A phenylalanine on a helix of the target, a universal stress protein from a Planctomycetota bacterium, sat beside a β-strand at the site studied here. The binder was a 67-residue miniprotein. All structures and all shifts in binding came from computation, and none was measured.

Target sequence: MPASQIFLVALDGSDVSERAAEFAASRARQLEAKLILVHVIDWSGFEHLTLEEAAERHIQKEREIKAAEAQILEPMKARLSSGDLLLDIEARHGHPVETLVELAEEHGAHEVFVGRRGVGKLKALLLGSTSAGLAQVCPVPLTIVP

Starting binder: MTIDIEVRGRPVRLEPTRIGDNVRVVAFPSPNDEPVHVFNLKADGPGDELSEEQLEAIVAHIESTLQ

Predicted complex (target, then binder):
């Protein structure tokens, strides 16, 4: 039986993103919601590639997906897999904010969770670039975990 | 313009900001180290005013996160 609610949480390997995932998992267990663990591989669009460059880039993209799954998403999924929690993982290339909004729409997510900051060091902003960007555009409730 | 409310005995500060046809509301529950909630709502009046329905929805959501 699919869950009645779907939550997304953004992971980037930082401690704060892992705390956000643990918070989201606790919420998902309480509400019998499905949780999708998402990592966005920050990727500017490429233009004007030769055929050889495009083929090489495609192979590299697949390697990056597998690395994100193995290094970030699967370890967190293993940590959270207790009880009856429905967990999926997804790694995707793109701009972090735009991609998270797209994923929330694609999956019909009811809430998005993000850590206050990521691995970056943008301390003058009080929020990381992903949390600040989502705060401006996220179409569903956004929870920013400290 | 801030709005101070209470949800299940906890103070919550709401900070609405008008952005075009939308109002972004940032909710700061107390005490420190609580998650911050953000809502991007369609504007339903002048400036950054929230309707009773919008405020009730925000309160209901925040209440659901407290346990």

In the starting model, the binder's fourth strand paired with the target's strand through backbone hydrogen bonds, Val36 to Ile144 and Val38 to Leu142. The binder's helix lay against target Arg27 and Glu111. Each round changed the baseline, the best binder up to that point.

## Round 1: positions 36 and 61

Binder valine 36 went to leucine and histidine 61 to lysine. Val36 had paired with target Ile144, while His61 had hydrogen-bonded to Glu111 and rested against it and Pro141. With both swapped in, the binder ended up weaker in prediction. No reliable pose emerged. Lysine could in principle pair with glutamate, but it lacks histidine's flat packing face.

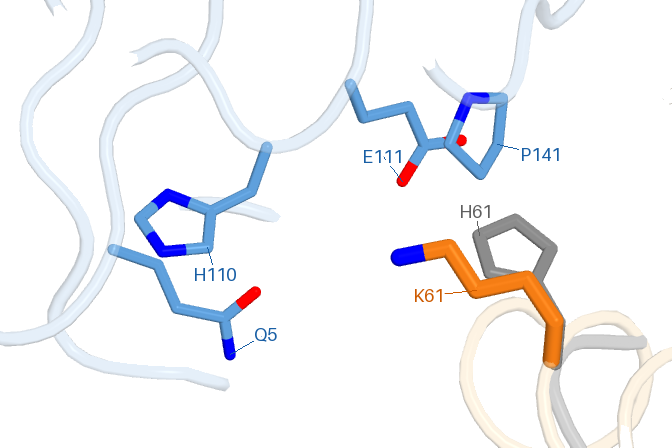
Histidine 61 to lysine, overlaid on the earlier pose near Glu111 and Pro141, with the old side chain gray, the new one orange and target residues blue. Dashes in these pictures mark polar contacts in a single prediction; the discussion ignores those that don't recur across predictions.

## Round 2: positions 31 and 57

Loop proline 31 went to aspartate and helix alanine 57 to glutamate. Neither had touched the target steadily. The computed verdict was a large improvement, and this became the baseline. The new residues made no steady contact either, although binder Val36 now packed against target Ile144 and Asn40 lost its bond to Ala135. The contacts left the gain unexplained.

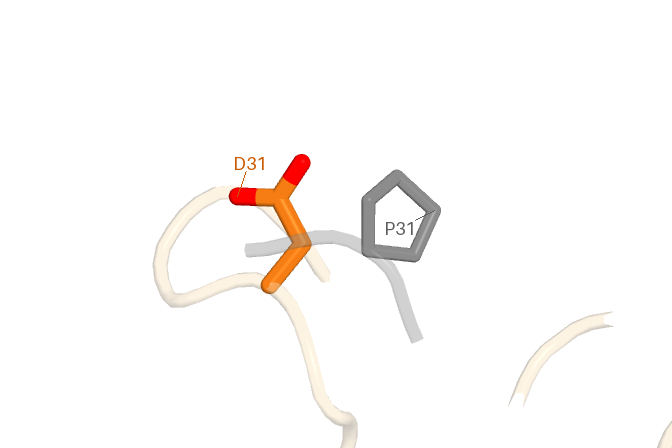
Proline 31 to aspartate, with no target residue near enough to draw.

## Round 3: positions 24 and 38

Arginine 24, in the third strand, went to leucine, and valine 38 to isoleucine. Arg24 had hydrogen-bonded to the target backbone at Ala135 and Gln136, and Val38 had nestled against Ala135 and Leu142. Together, the changes were expected to loosen binding greatly. The pose became uncertain. Leucine's side chain cannot donate hydrogen bonds, and isoleucine may have crowded the paired strands.

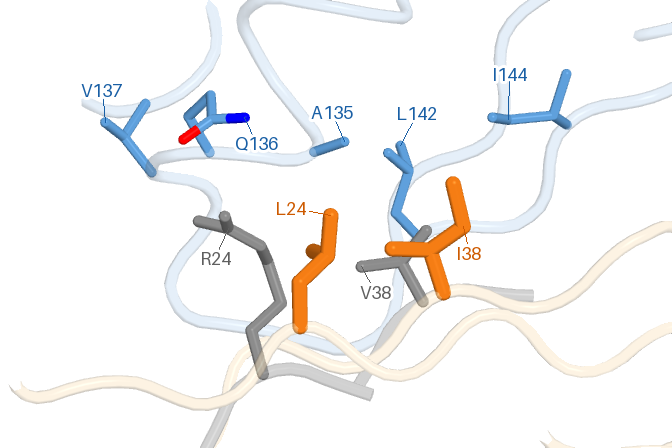
Valine 38 to isoleucine and arginine 24 to leucine, near target Ala135, Gln136 and Leu142.

## Round 4: positions 34 and 35

In the loop before the fourth strand, glutamate 34 went to asparagine and proline 35 to arginine. Glu34 had grazed target Pro146, and Pro35 had lain against Phe23 and Thr143. The variant's predicted binding fell far short of the baseline. Arg35 kept Phe23 but lost Thr143, and binder Val36 stopped packing against Ile144. Proline's rigid ring may have helped position the strand.

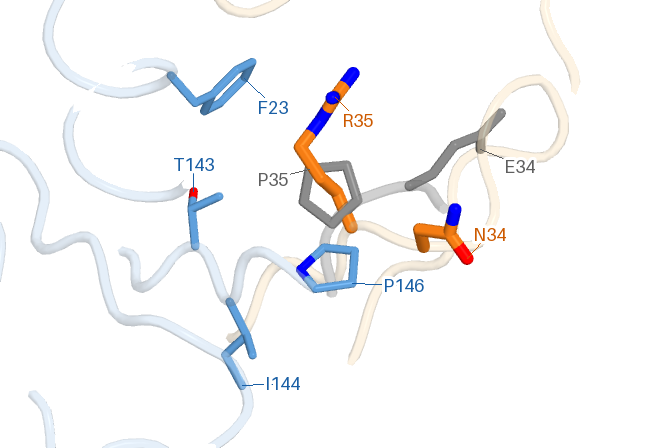
Proline 35 to arginine and glutamate 34 to asparagine, near target Phe23, Thr143 and Pro146.

## Round 5: positions 65 and 67

Helix threonine 65 went to aspartate and terminal glutamine 67 to tyrosine. Thr65 had brushed target Phe23 and Arg27, and Gln67 had brushed Gln30. Swapping these in gave a weaker modelled binder. Asp65 formed a salt bridge with Arg27 and bonded to Thr143, and Tyr67 made a backbone bond with Gln30. However, Asp65 also approached the negative Glu111, and binder His37 lost its Thr143 bond, which perhaps outweighed the gains.

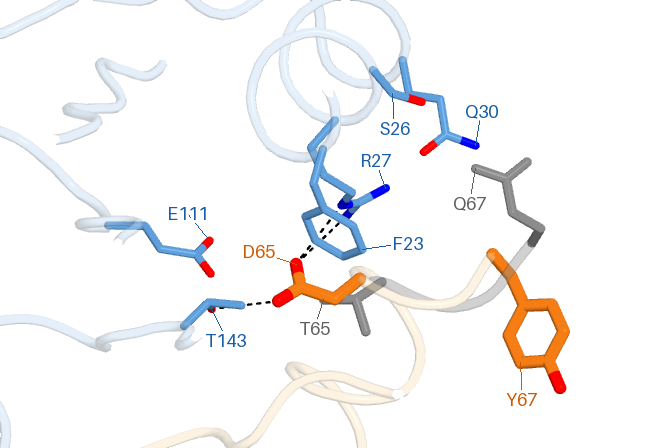
Threonine 65 to aspartate and glutamine 67 to tyrosine, near target Arg27, Gln30 and Glu111.

## Round 6: positions 24 and 39

Arginine 24 went to glutamine and phenylalanine 39, in the fourth strand, to leucine. Arg24 had held target Ala135 and Gln136, and Phe39 had covered Pro141. The predicted verdict was severe impairment. No dependable pose remained. Glutamine has less reach than arginine, and leucine lacks the aromatic face that stacks well on proline, so either could have contributed.

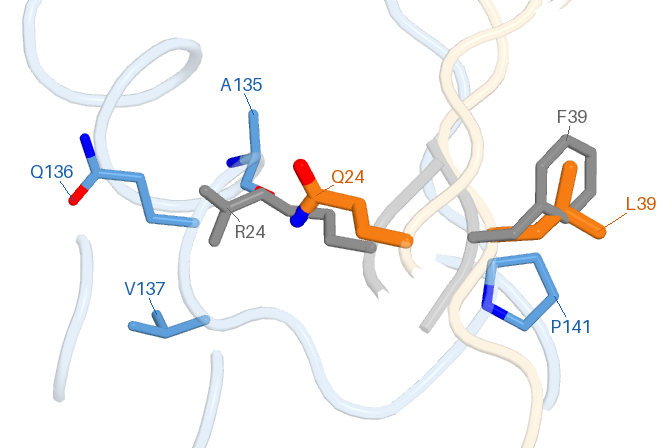
Arginine 24 to glutamine and phenylalanine 39 to leucine, near target Gln136 and Pro141.

## Round 7: positions 36 and 61

Valine 36 went to isoleucine and histidine 61 to phenylalanine. Val36 had paired and packed with target Ile144, while His61 had engaged Glu111 and Pro141. Taken as a pair, these were predicted to bind much less tightly. The binder could not be placed with confidence. Phenylalanine kept a ring but could not hydrogen-bond to Glu111, and position 36 may have had little spare room.

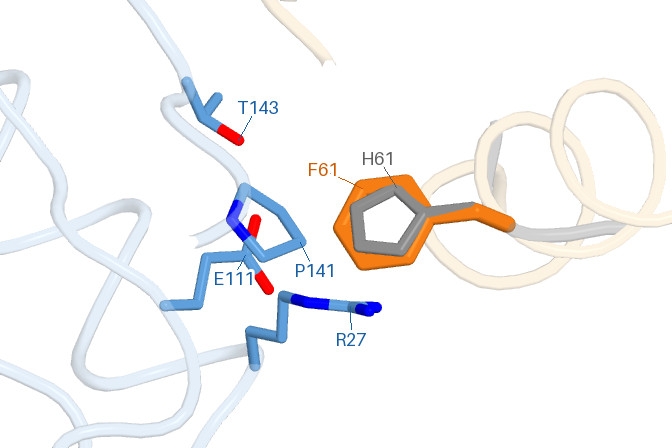
Histidine 61 to phenylalanine, overlaid on the earlier pose near target Glu111 and Pro141.

## Round 8: positions 61 and 65

On the helix, histidine 61 went to methionine and threonine 65 to phenylalanine. His61 had bonded to target Glu111 and packed against Pro141, and Thr65 had skimmed Phe23 and Arg27. Computed binding underperformed the baseline by a wide margin. Met61 only grazed Pro141, Phe65 pressed against Arg27 and Glu111, and binder Ser64 lost a bond to Arg27. Glu111 had traded a polar partner for a greasy neighbour, probably a poor exchange.

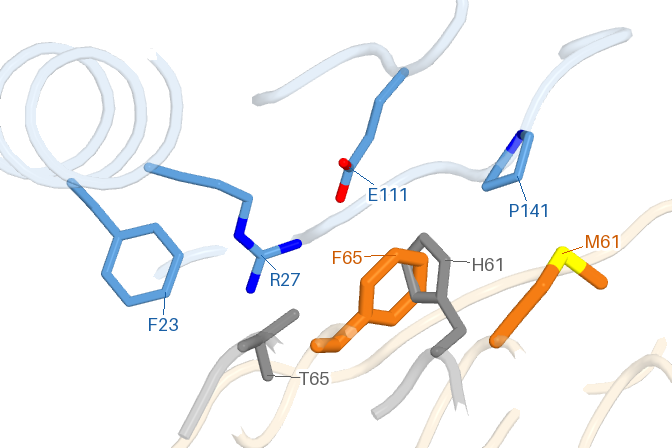
Histidine 61 to methionine and threonine 65 to phenylalanine, near target Arg27, Glu111 and Pro141.

## Round 9: positions 34 and 65

Glutamate 34 went to leucine and threonine 65 to serine. Both had made only glancing contact, Glu34 with target Pro146 and Thr65 with Phe23 and Arg27. With these swapped in, the predicted binder was much stronger and became the baseline. Leu34 still only grazed Pro146, while Ser65 settled against Arg27. Losing a methyl group may have let the helix sit closer, though neither change was tested alone.

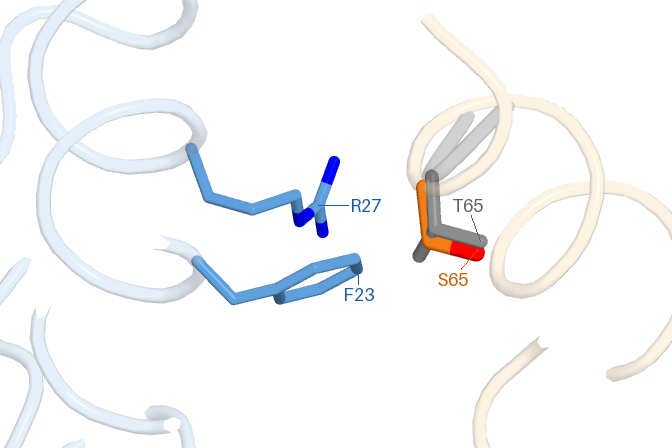
Threonine 65 to serine, beside target Phe23 and Arg27.

## Round 10: positions 33 and 34

Aspartate 33 went to valine and leucine 34 to isoleucine. Both loop residues had lightly touched target Pro146. The modelled verdict was a large impairment. Neither replacement held a steady contact, binder Pro35 now packed against Pro146, and His37 lost its Thr143 bond. Adjacent β-branched residues may have reshaped the loop.

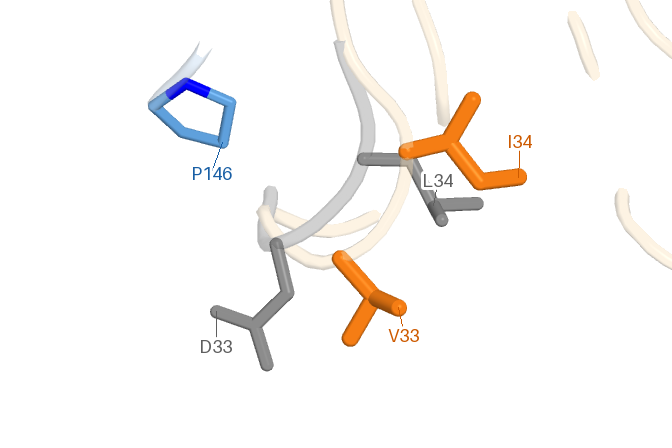
Leucine 34 to isoleucine and aspartate 33 to valine, near target Pro146.

## Round 11: positions 32 and 36

Loop asparagine 32 went to serine and valine 36 to leucine. Asn32 had skimmed target Arg116 and Pro146, and Val36 had sat against Ile144. This variant was expected to bind far less tightly. It had no trustworthy pose, like the earlier variants that enlarged Val36, which suggested a tight fit there.

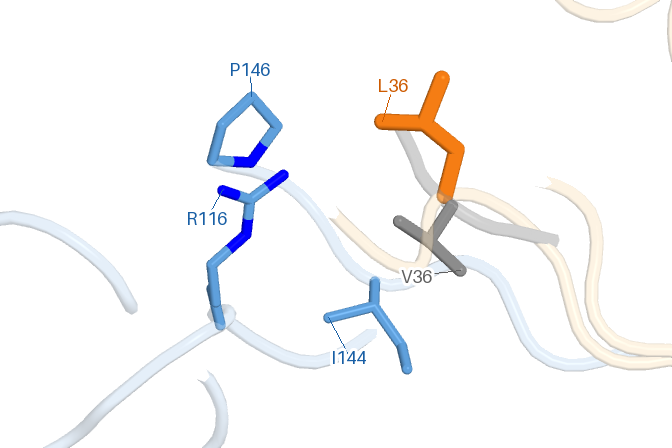
Valine 36 to leucine, overlaid on the earlier pose near target Arg116, Ile144 and Pro146.

## Round 12: positions 33 and 39

Aspartate 33 went to asparagine and phenylalanine 39 to glycine. Asp33 had grazed target Pro146, and Phe39 had covered Pro141. Predicted binding trailed the baseline badly. The model found no convincing placement. Glycine removed the ring altogether and tends to destabilize strands, making it the likelier cause.

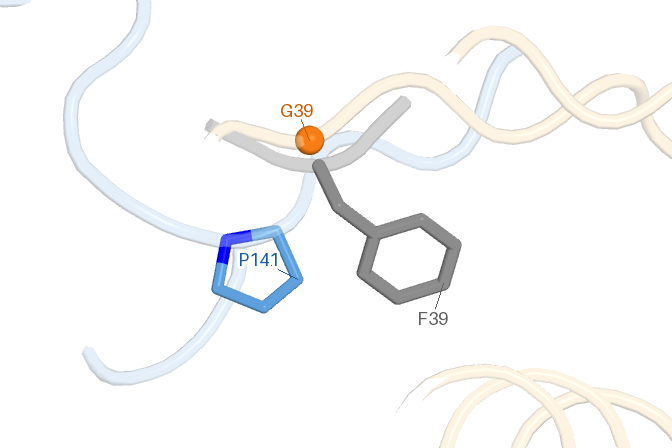
Phenylalanine 39 to glycine, overlaid on the earlier pose near target Pro141.

## Round 13: positions 24 and 33

Arginine 24 went to isoleucine and aspartate 33 to glutamate. In this baseline, Arg24 had packed against target Gln136, and Asp33 had brushed Pro146. The swaps left a much weaker binder in the computation. Glu33 brushed Pro146 as before, but Ile24 scarcely reached Ala135 and Gln136, so lost reach plausibly mattered.

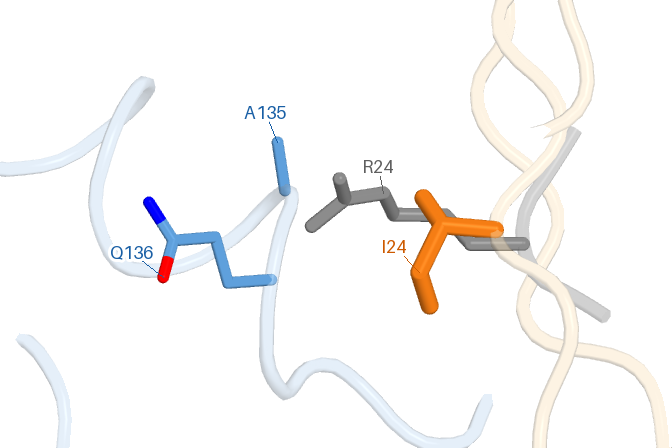
Arginine 24 to isoleucine, near target Ala135 and Gln136.

## Round 14: positions 35 and 37

Proline 35 went to valine and histidine 37, in the fourth strand, to asparagine. Pro35 had rested on target Phe23 and Thr143, and His37 had both packed against and bonded to Thr143. The predicted verdict was a steep decline. Val35 kept its contacts and added Val145. Asn37 kept the bond but lost the packing, and binder Arg24 slipped off Gln136. The rings at 35 and 37 may have supplied useful shape.

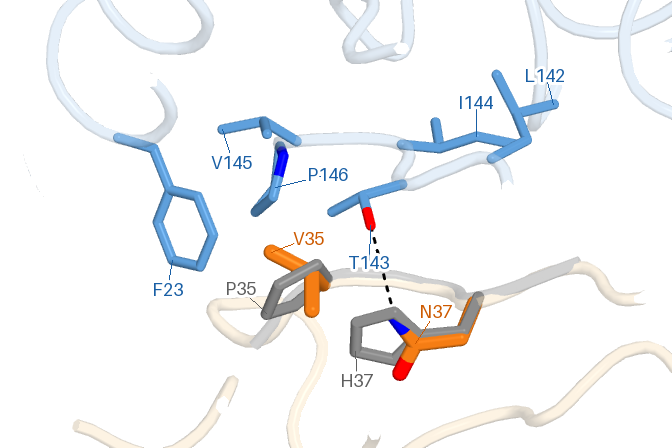
Proline 35 to valine and histidine 37 to asparagine, near target Phe23, Thr143 and Val145.

## Round 15: positions 34 and 39

Leucine 34 went to asparagine and phenylalanine 39 to tryptophan. Leu34 had skimmed target Pro146, and Phe39 had lain on Pro141. Together, these were expected to bind less tightly. Both replacements kept those contacts, which therefore did not explain the loss. Unlike the leucine and glycine variants at 39, this aromatic one retained a pose.

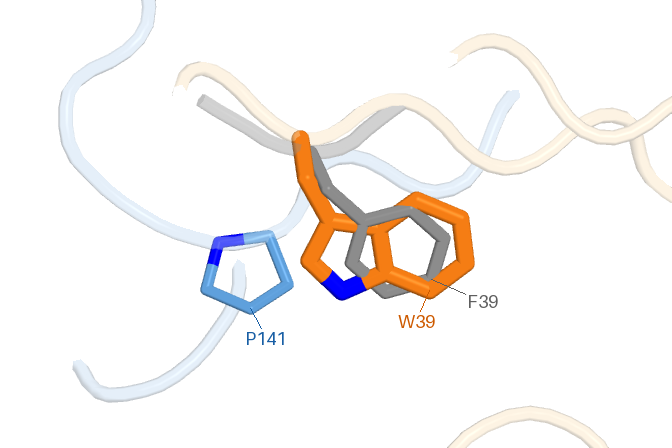
Phenylalanine 39 to tryptophan, beside target Pro141.

## Round 16: positions 24 and 65

Arginine 24 went to alanine and serine 65 to tryptophan. They had packed against target Gln136 and Arg27, respectively. The variant's modelled binding lagged far behind the baseline. Trp65 spread across Phe23, Arg27, Phe113 and Thr143, while Ala24 only grazed Ala135. Either the added packing failed to offset the missing arginine, or the bulk itself was unwelcome.

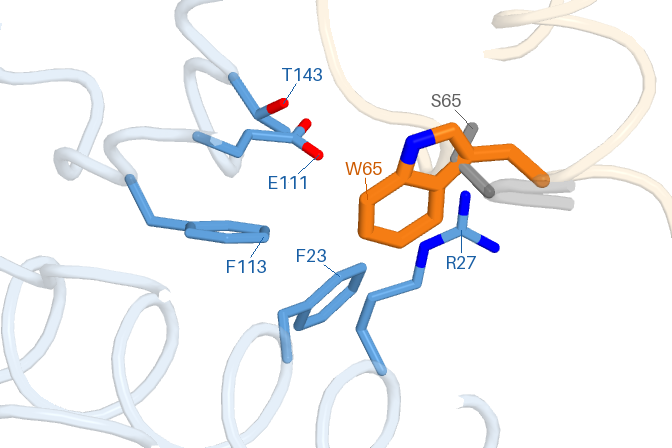
Serine 65 to tryptophan, among target Phe23, Arg27, Phe113 and Thr143.

## Round 17: positions 24 and 34

Arginine 24 went to lysine and leucine 34 to histidine. Arg24 had leaned on target Gln136, and Leu34 had brushed Pro146. With both swapped in, the binder was predicted to be weaker. His34 still brushed Pro146, and Lys24 hydrogen-bonded to Gln136 without packing against it. The loss was milder than with the other replacements of Arg24, perhaps because lysine stayed long and positive.

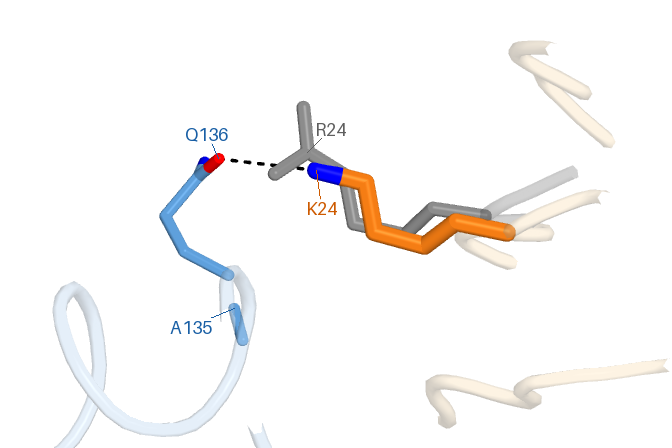
Arginine 24 to lysine, near target Ala135 and Gln136.

## Round 18: positions 16 and 37

Proline 16, in the second strand, went to valine, and histidine 37 to tyrosine. Pro16 had no steady target contact, and His37 had bonded to and packed against Thr143. The computed verdict was improvement, and both changes were kept. Tyr37 packed against Thr143 without the bond, and binder Asn40 gained bonds to the backbone of Ala135 and Cys138. Val16 remained out of contact but may have steadied the binder's sheet. Either change could have been responsible.

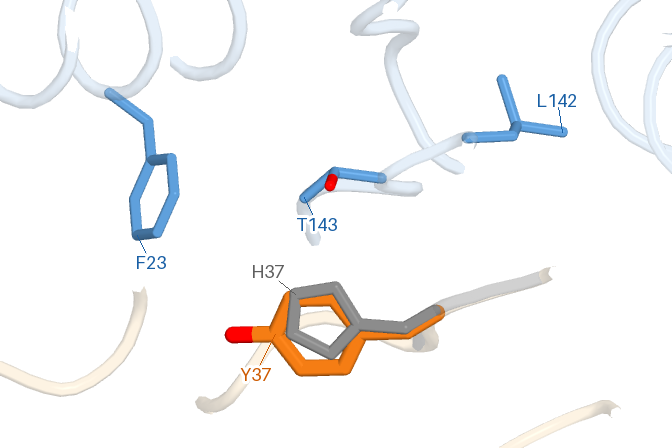
Histidine 37 to tyrosine, near target Phe23, Leu142 and Thr143.

## What the predictions favored

The best design came from round 18 and carried Val16, Asp31, Leu34, Tyr37, Glu57 and Ser65. It had a confidently modelled interface and far better predicted binding than the start.

Final binder: MTIDIEVRGRPVRLEVTRIGDNVRVVAFPSDNDLPVYVFNLKADGPGDELSEEQLEEIVAHIESSLQ

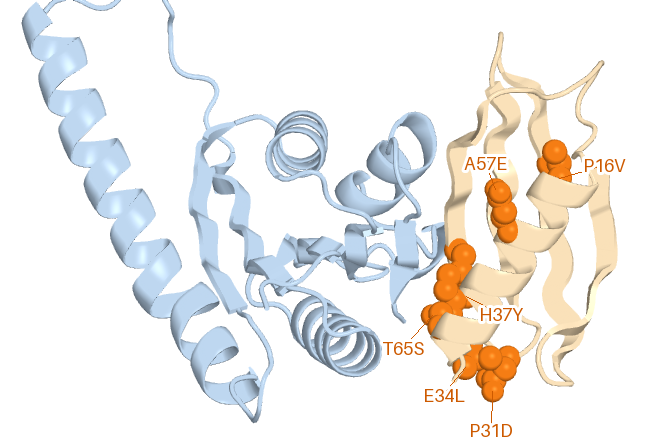
The final complex, with the target pale blue, the binder pale orange and the changed side chains as orange spheres.

Because changes came in pairs, preferences at single positions remained inferences. The predictions favored a binder strand paired with target Leu142 and Ile144, carrying compact valines at 36 and 38, a ring at 37 against Thr143, and phenylalanine at 39 over Pro141. At one end, binder Pro35 rested on Phe23. At the other, the long, positive Arg24 and the polar Asn40 bonded to the target backbone around Ala135. On the binder's helix, the models favored histidine at 61 for Glu111 and Pro141, and small polar residues at 64 and 65 beside Arg27.

The predictions argued against enlarging the strand valines, shortening Arg24, replacing Asp33, Pro35 or His61, stripping the ring from 39, and placing an acid or a bulky aromatic at 65.